The target is thymidylate synthase from Lactobacillaceae: MEQNDAQKTPISFKGYRIKKLEYGLDVKVSKSDIEIQYGVSKDKKLGQVTITVNFNDESKNSHGILVVTGQFDLEDNLTEDQLHIFLGQNGAAILYPYVRSILSMITALDDNRVKILPTLNFVNLAKNNKIKREQ

The starting binder is a nanobody, numbered sequentially along its chain: QVQLQESGGGLVQAGGSLRLSCAASGRTDNLFSMGWFRQAPGKEREFVAAISLGGGSTNYADSVKGRFTISRDNAKNTVYLQMNSLKPEDTAVYYCAASTLPNIREGENYWGQGTQVTVSS

Predicted starting complex, target first:
């Protein structure tokens, strides 16, 4: 029997995809924010985390929407509370540095209008219902 | 690949009820969500309701909240849309959708052929 203790994570990150990227002067973004959502497949073997970044900097005339999805393999028999912690909270923390890097690279190409996403506390985001189960 | 077959549409008087069914076949285990969209003549297709296949959570368009209920039977690979208190404004072709993404409103879906719902006044 394989020993599974509280320090092991029951998810395996398999990569990410840019789902949507809109950037430019005519992109309408009402406010800057970061939305984090997650879901699981019917057989509960696959998980996905989606981070949506809306950014609007009127002083630099830099507007955009970046949607990145992260793919995860899941251990069997995770409860909804465990999914919220391991996939939602921990999965988002795994995905977020990639989202930060993608945004910074894209905005750096635009005449040195670099933007760096802020540091986030994913434990607090999860506790405050800022990481949503998608439909 | 996934195939979707809707059933249950028809003609009903305002205030009446219908139950739509959507049976999925093919590779269904990696689906994250299923749901319903509708399209009235001359209008864009609009979201109606969705259900998470992995968790059972539901979401509804504001125009149908309290009147429509989505449910699922994962053993039969089928979702249902119970439509109560129907209004003439609900008249549309209803399409079943299925997605390998948790948010069925984002990305490409598998689509059924649609079933007509007509609500007479």
């Amino acid at each position: 029997m394989e020993q599974n203790d509280a320090q092991k994570t029951p998810i395996s990150f398999k990569g990410y995809r840019i789902k949507k990227l809109e950037y430019g002067l005519d992109v309408k973004v009402s406010k800057s924010d970061i939305e984090i959502q997650y879901g699981v497949s019917k057989d509960k073997k696959l998980g996905q985390v989606t981070i949506t970044v809306n950014f609007n900097d009127e002083s630099k005339n830099s507007h955009g929407i970046l949607v990145v999805t992260g793919q995860f393999d899941l251990e069997d028999n995770l409860t909804e509370d465990q999914l919220h912690i391991f996939l939602g909270q921990n999965g988002a923390a795994i995905l977020y540095p990639y989202v930060r890097s993608i945004l910074s690279m894209i905005t750096a190409l635009d005449d040195n209008r670099v933007k760096i996403l802020p540091t986030l506390n994913f434990v607090n985001l999860a506790k405050n219902n800022k990481i949503k189960r998608e439909q | 690949q996934v195939q979707l077959q809707e059933s249950g549409g028809g003609l009903v008087q305002a205030g009446g009820s219908l139950r739509l069914s959507c049976a999925a076949s093919g590779r269904t285990d990696n689906l994250f969500s299923m749901g319903w969209f509708r399209q009235a003549p001359g209008k864009e297709r609009e979201f109606v309701a969705a259900i998470s296949l992995g968790g059972g959570s539901t979401n509804y368009a504001d125009s149908v909240k309290g009147r429509f209920t989505i449910s699922r039977d994962n053993a039969k690979n089928t979702v249902y849309l119970q439509m109560n208190s129907l209004k003439p404004e609900d008249t549309a072709v209803y399409y079943c959708a299925a997605s390998t993404l948790p948010n069925i409103r984002e990305g490409e879906n598998y689509w059924g052929q649609g079933t007509q719902v007509t609500v007479s006044s």

All structures and binding outcomes here were computed by a model, and none was measured.

## Design 1: F32->I

The first change was F32->I, in the binder's CDR1. F32 lay against the target's G39, V40, S41, L46, G47 and Q48.

Predicted affinity fell far below that of the starting design, which remained the baseline. The model could not place the variant reliably. Glycines leave the target's backbone exposed, and a flat ring probably covered that surface better than branched isoleucine could.

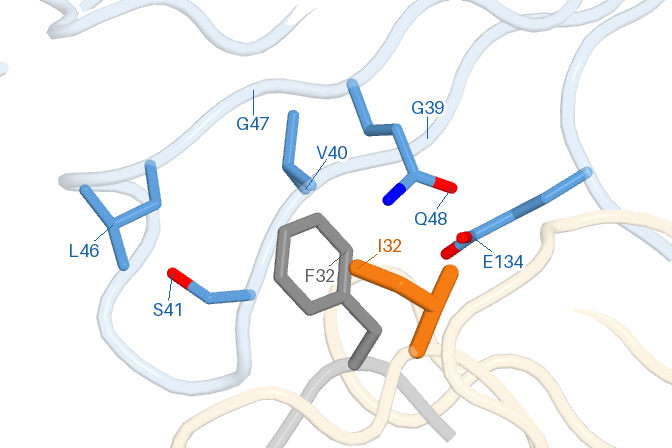
F32->I beside target G39, V40, S41 and L46 to Q48, with the old side chain gray, the new one orange and target residues blue. Throughout, dashed lines are the polar contacts of just the one model drawn; a bond that most other predictions lack is treated as absent in the text.

## Design 2: F32->W

F32->W put a larger aromatic ring where phenylalanine met the target strands around G39 and G47.

The variant was predicted to bind far worse, and its position on the target was uncertain. Aromatic character alone was evidently not enough, perhaps because tryptophan's double ring was too big for the site.

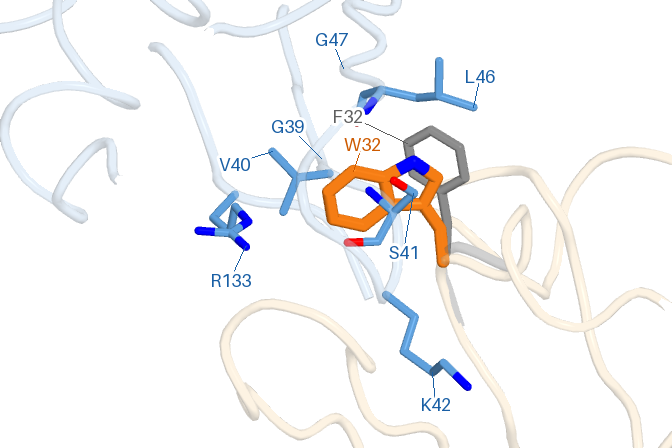
F32->W overlaid on the baseline pose, near target G39 to K42, L46 and G47.

## Design 3: D29->G and F32->N

Two CDR1 changes came together, D29->G and F32->N. D29 formed a salt bridge with target K42 and a backbone hydrogen bond with D43, whose like charge lay close by. F32 covered the glycine-containing patch.

In the model, the pair performed far worse than the baseline and gave no trustworthy complex. Losing the ring could have been sufficient, given the earlier designs, but the effect of D29->G could not be separated.

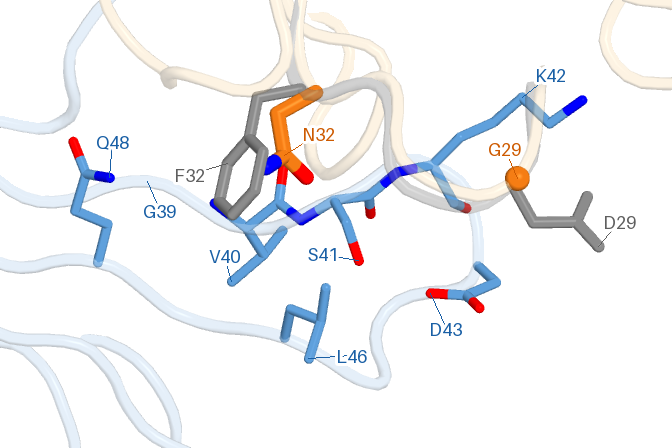
D29->G and F32->N overlaid on the baseline pose, near target G39 to D43, L46 and Q48.

## Design 4: F32->L

F32->L kept a hydrophobic side chain where the ring touched target V40, L46 and their neighbors.

Computed binding strength was far lower than for the baseline, with no dependable placement. Leucine, like isoleucine, is greasy but not flat, which suggested that shape mattered as well as hydrophobicity.

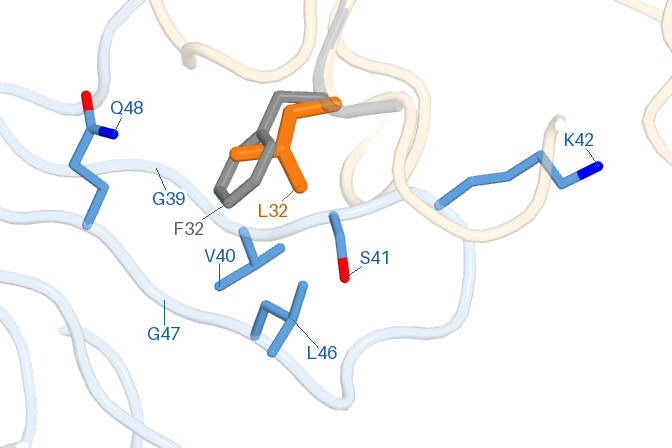
L32 from F32->L, overlaid on the baseline pose near target G39 to K42 and L46 to Q48.

## Design 5: L31->N

L31->N changed the neighboring CDR1 residue, whose backbone was hydrogen-bonded to the backbone of target K42.

Against the baseline, it was predicted to lose by a wide margin, and the binder found no convincing position. The contacts did not explain this, since asparagine could make the same backbone bond. Leucine may have helped hold the loop in shape.

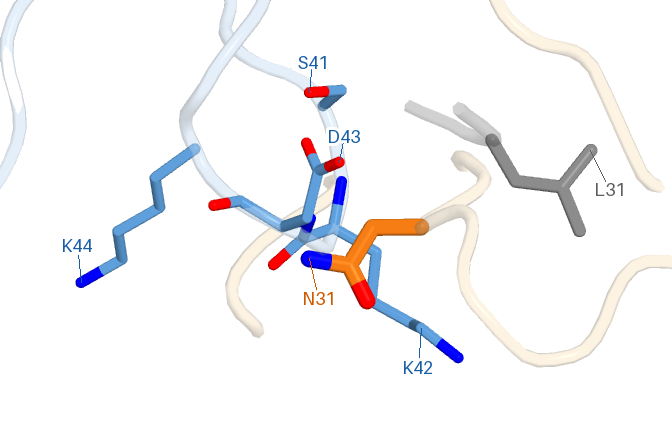
L31->N overlaid on the baseline pose, near target S41 to K44.

## Design 6: P102->V

In CDR3, P102->V replaced a proline that rested against target G39, Q48 and E134.

Under this change, predicted binding was better, and the design became the baseline. V102 touched Y38, G39 and Q48 and formed a backbone hydrogen bond to Q48, while binder G54 lost its bond to target K44. Proline lacks a backbone NH, so valine may have helped by supplying one while keeping a nonpolar side chain.

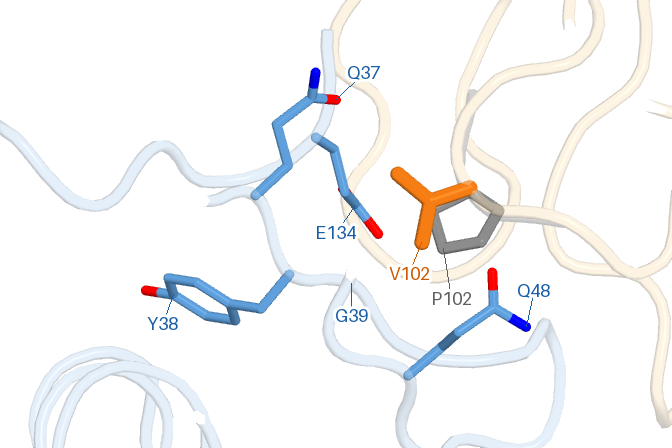
P102->V with target Q37, Y38, G39, Q48 and E134.

## Design 7: N59->L

N59->L altered a CDR2 residue that leaned on Q135, the target's last residue.

Predicted affinity was essentially unaltered, and the change was not kept. L59 preserved the contact and added a backbone hydrogen bond with Q135. Chain ends are often mobile, so a bond there may have been worth little.

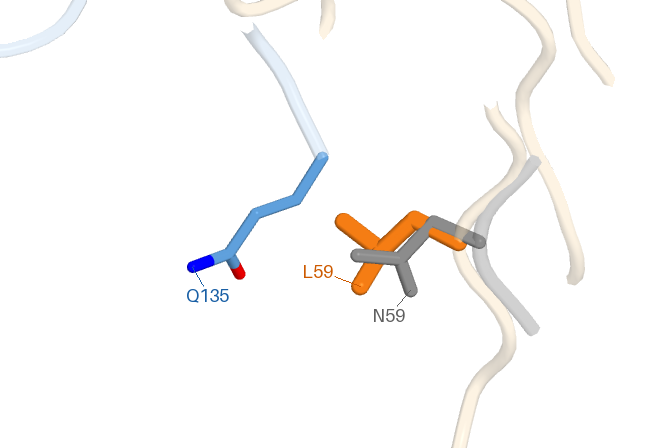
N59->L beside target Q135.

## Design 8: V102->I

V102->I lengthened the CDR3 side chain that touched target Y38, G39 and Q48.

This variant was expected to bind better, and it became the baseline. I102 retained valine's contacts, including the backbone bond to Q48, and also reached Q37. The extra carbon probably covered more of the strand surface while preserving valine's branched shape.

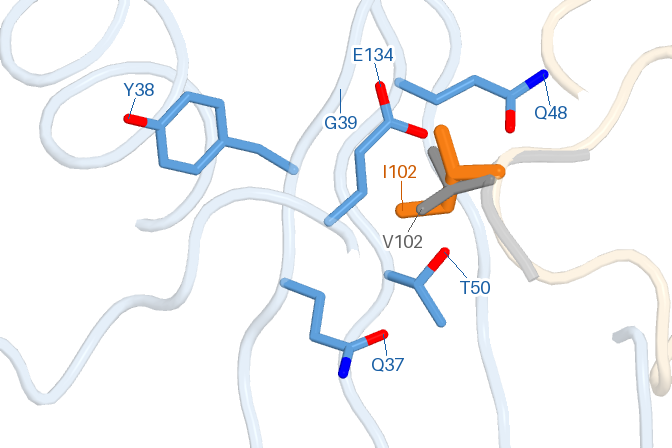
V102->I with target Q37, Y38, G39, Q48, T50 and E134.

## Design 9: F32->R

F32->R placed a long, positively charged side chain where the ring lay across target G39 to S41 and L46 to Q48.

The variant performed far worse than the baseline in the prediction and could not be placed with confidence. Arginine has a flat tip, but burying its charge against this uncharged patch was likely costly.

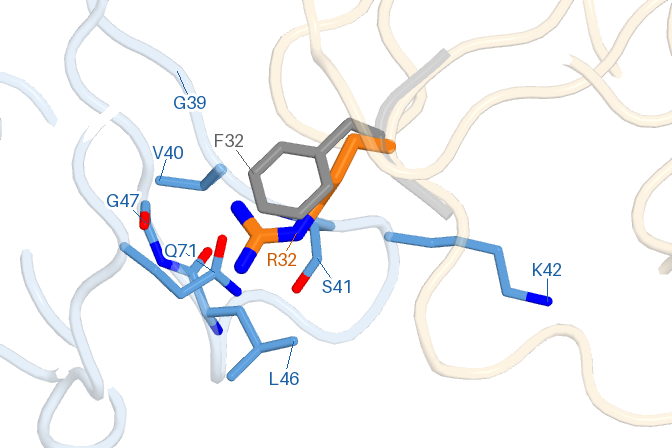
F32->R overlaid on the baseline pose, near target G39 to K42, L46, G47 and Q71.

## Design 10: G54->I

G54->I added a bulky side chain in CDR2, where glycine only grazed target V40, S41, K42, K44 and R133.

Modelled binding strength was far lower than for the baseline, and no reliable complex emerged. Isoleucine may have crowded the nearby target residues or strained the binder's loop.

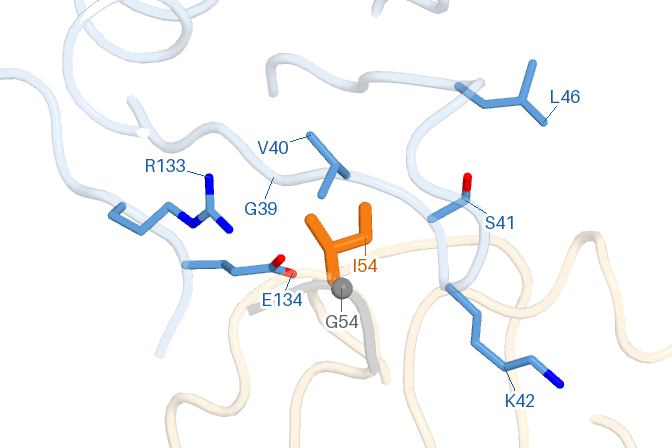
G54->I overlaid on the baseline pose, near target G39 to K42, L46, R133 and E134.

## Design 11: G54->A

G54->A added just a methyl group to the same glycine, at the edge of the target's S41 to K44 loop.

It was predicted to tie with the baseline and was not adopted. A54 settled against V40 and K44, but target K42 lost its salt bridge with binder D29 and its contact with binder N74. Gains and losses may have cancelled. The position seemed to have room for a small side chain only.

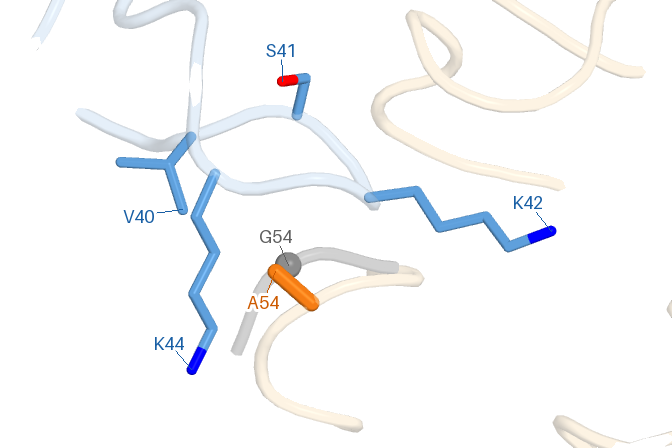
G54->A with target V40, S41, K42 and K44.

## Design 12: N30->Q

N30->Q extended a CDR1 residue that made only faint contact with target S41 and L46.

Computed binding was about the same under this change, so N30 stayed. Q30 made firmer contact with L46, but a flexible polar side chain probably gained little from resting on a leucine.

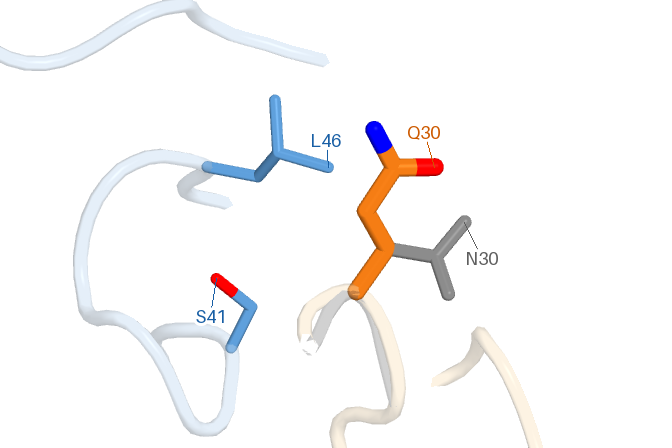
N30->Q with target S41 and L46.

## Design 13: S57->P and L101->Y

This design combined S57->P in CDR2 with L101->Y in CDR3. S57 was hydrogen-bonded to the backbone of target E134, and L101 only brushed K19 and Q48.

Predicted affinity improved, and both changes entered the baseline. P57 lay along R133, E134 and Q135, and Y101 against K19 and T69. Binder I102 now reached T50, while G54 and N103 gained backbone hydrogen bonds to target R133 and K19, respectively. Proline may have stiffened CDR2, and a tyrosine ring suits the hydrocarbon stretch of a lysine, but neither change was tested alone.

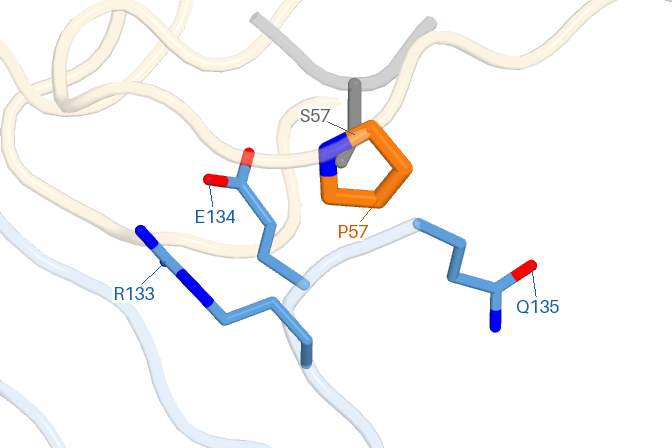
S57->P with target R133, E134 and Q135.

## Design 14: P57->V and Y101->K

P57->V and Y101->K changed the same pair again. P57 had lined the target's tail from R133 to Q135, and Y101 had touched K19 and T69.

The variant was predicted to bind worse, so proline and tyrosine stayed. V57 touched only R133, and K101 merely skimmed Q48. Binder I102 lost T50, and N103 and E106 lost their backbone bonds to K19. Repulsion between binder K101 and target K19 was a plausible cause, though V57 could also have contributed.

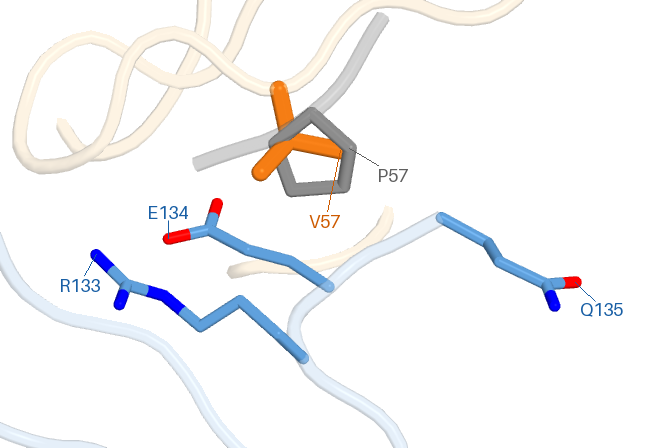
P57->V with target R133, E134 and Q135.

## Design 15: F32->Q

F32->Q offered a neutral, polar side chain to the target patch around G39 and G47 that phenylalanine covered.

Against the target, its modelled performance was far below the baseline's, and the binding position was unresolved. Like the other replacements here, glutamine presumably could not reproduce the close fit of the phenyl ring.

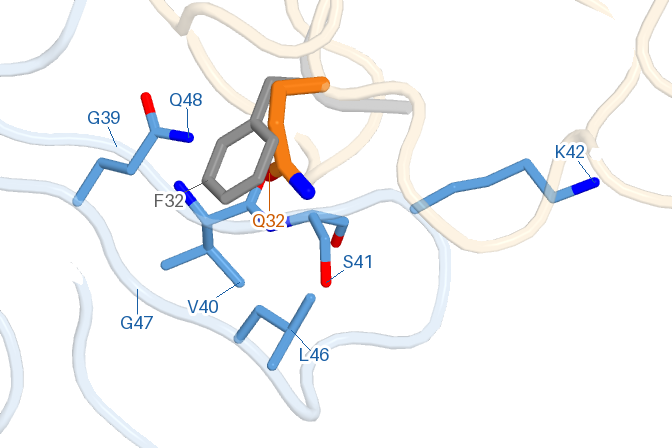
F32->Q overlaid on the baseline pose, near target G39 to K42 and L46 to Q48.

## Design 16: D29->E

D29->E lengthened the CDR1 acid that paired with target K42 and sat against the like-charged D43.

Predicted binding strength seemed level with the baseline, and D29 was retained. E29 kept the contact and backbone bond with D43, but lost both the salt bridge and the close approach of negative charges, which may have offset each other. Elsewhere, binder N30 gained contact with target L46, and N103 lost its bond to K19.

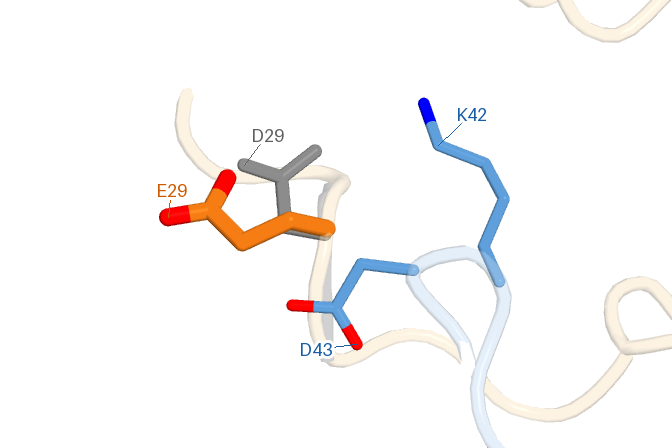
D29->E with target K42 and D43.

## Design 17: G55->D

G55->D introduced an acid in CDR2, where glycine made only glancing contact with target E80 and R133.

The prediction was a tie with the baseline, and the change was left out. D55 touched K44 and formed a salt bridge with it. Surface ion pairs often gain little because both partners give up contact with water, which may have applied here.

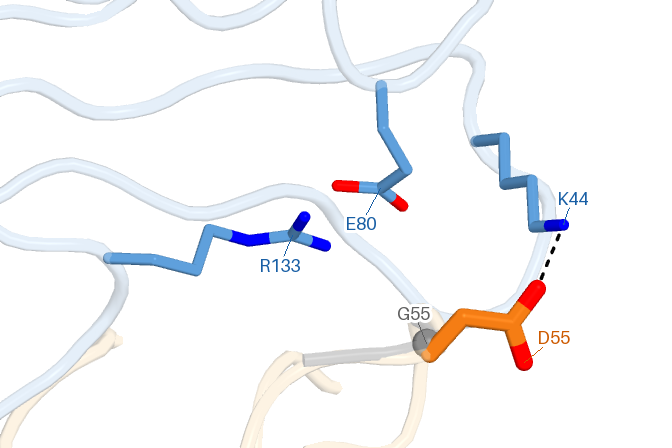
G55->D with target K44, E80 and R133.

## What the predictions favor

The best design overall was design 13, which differed from the start by S57->P, L101->Y and P102->I: QVQLQESGGGLVQAGGSLRLSCAASGRTDNLFSMGWFRQAPGKEREFVAAISLGGGPTNYADSVKGRFTISRDNAKNTVYLQMNSLKPEDTAVYYCAASTYINIREGENYWGQGTQVTVSS

It was predicted to bind far better than the starting nanobody, although its modelled interface was only moderately confident.

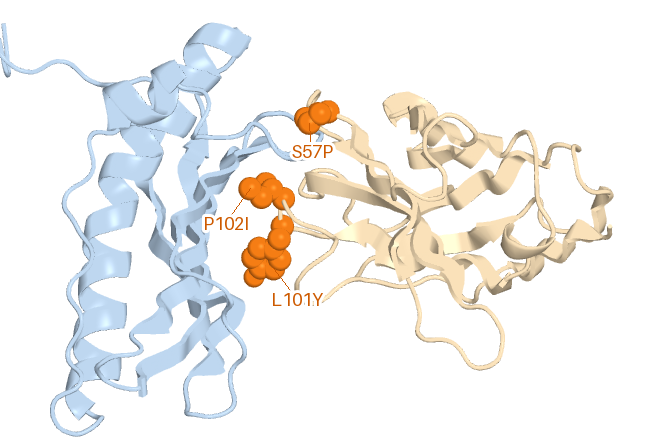
The final complex, with the target pale blue, the binder pale orange and the side chains that differ from the start as orange spheres.

The predictions favored close-fitting, largely nonpolar side chains against the target's strands. Binder position 32 needed phenylalanine over G39 to S41 and L46 to Q48, and every replacement tried fared far worse. Position 102 did best with isoleucine, which covered Q37 to G39, Q48 and T50 and bonded to Q48 through its backbone. P57 along the target's tail and Y101 against K19 and T69 were favored as a pair.

Around target K42 and D43, the model favored keeping CDR1's backbone hydrogen bonds and its leucine at 31. It disfavored asparagine at 31, bulk at 54, and valine at 57 combined with lysine at 101. Extra contacts from positions 30, 55 and 59, even a new salt bridge, brought no clear predicted gain.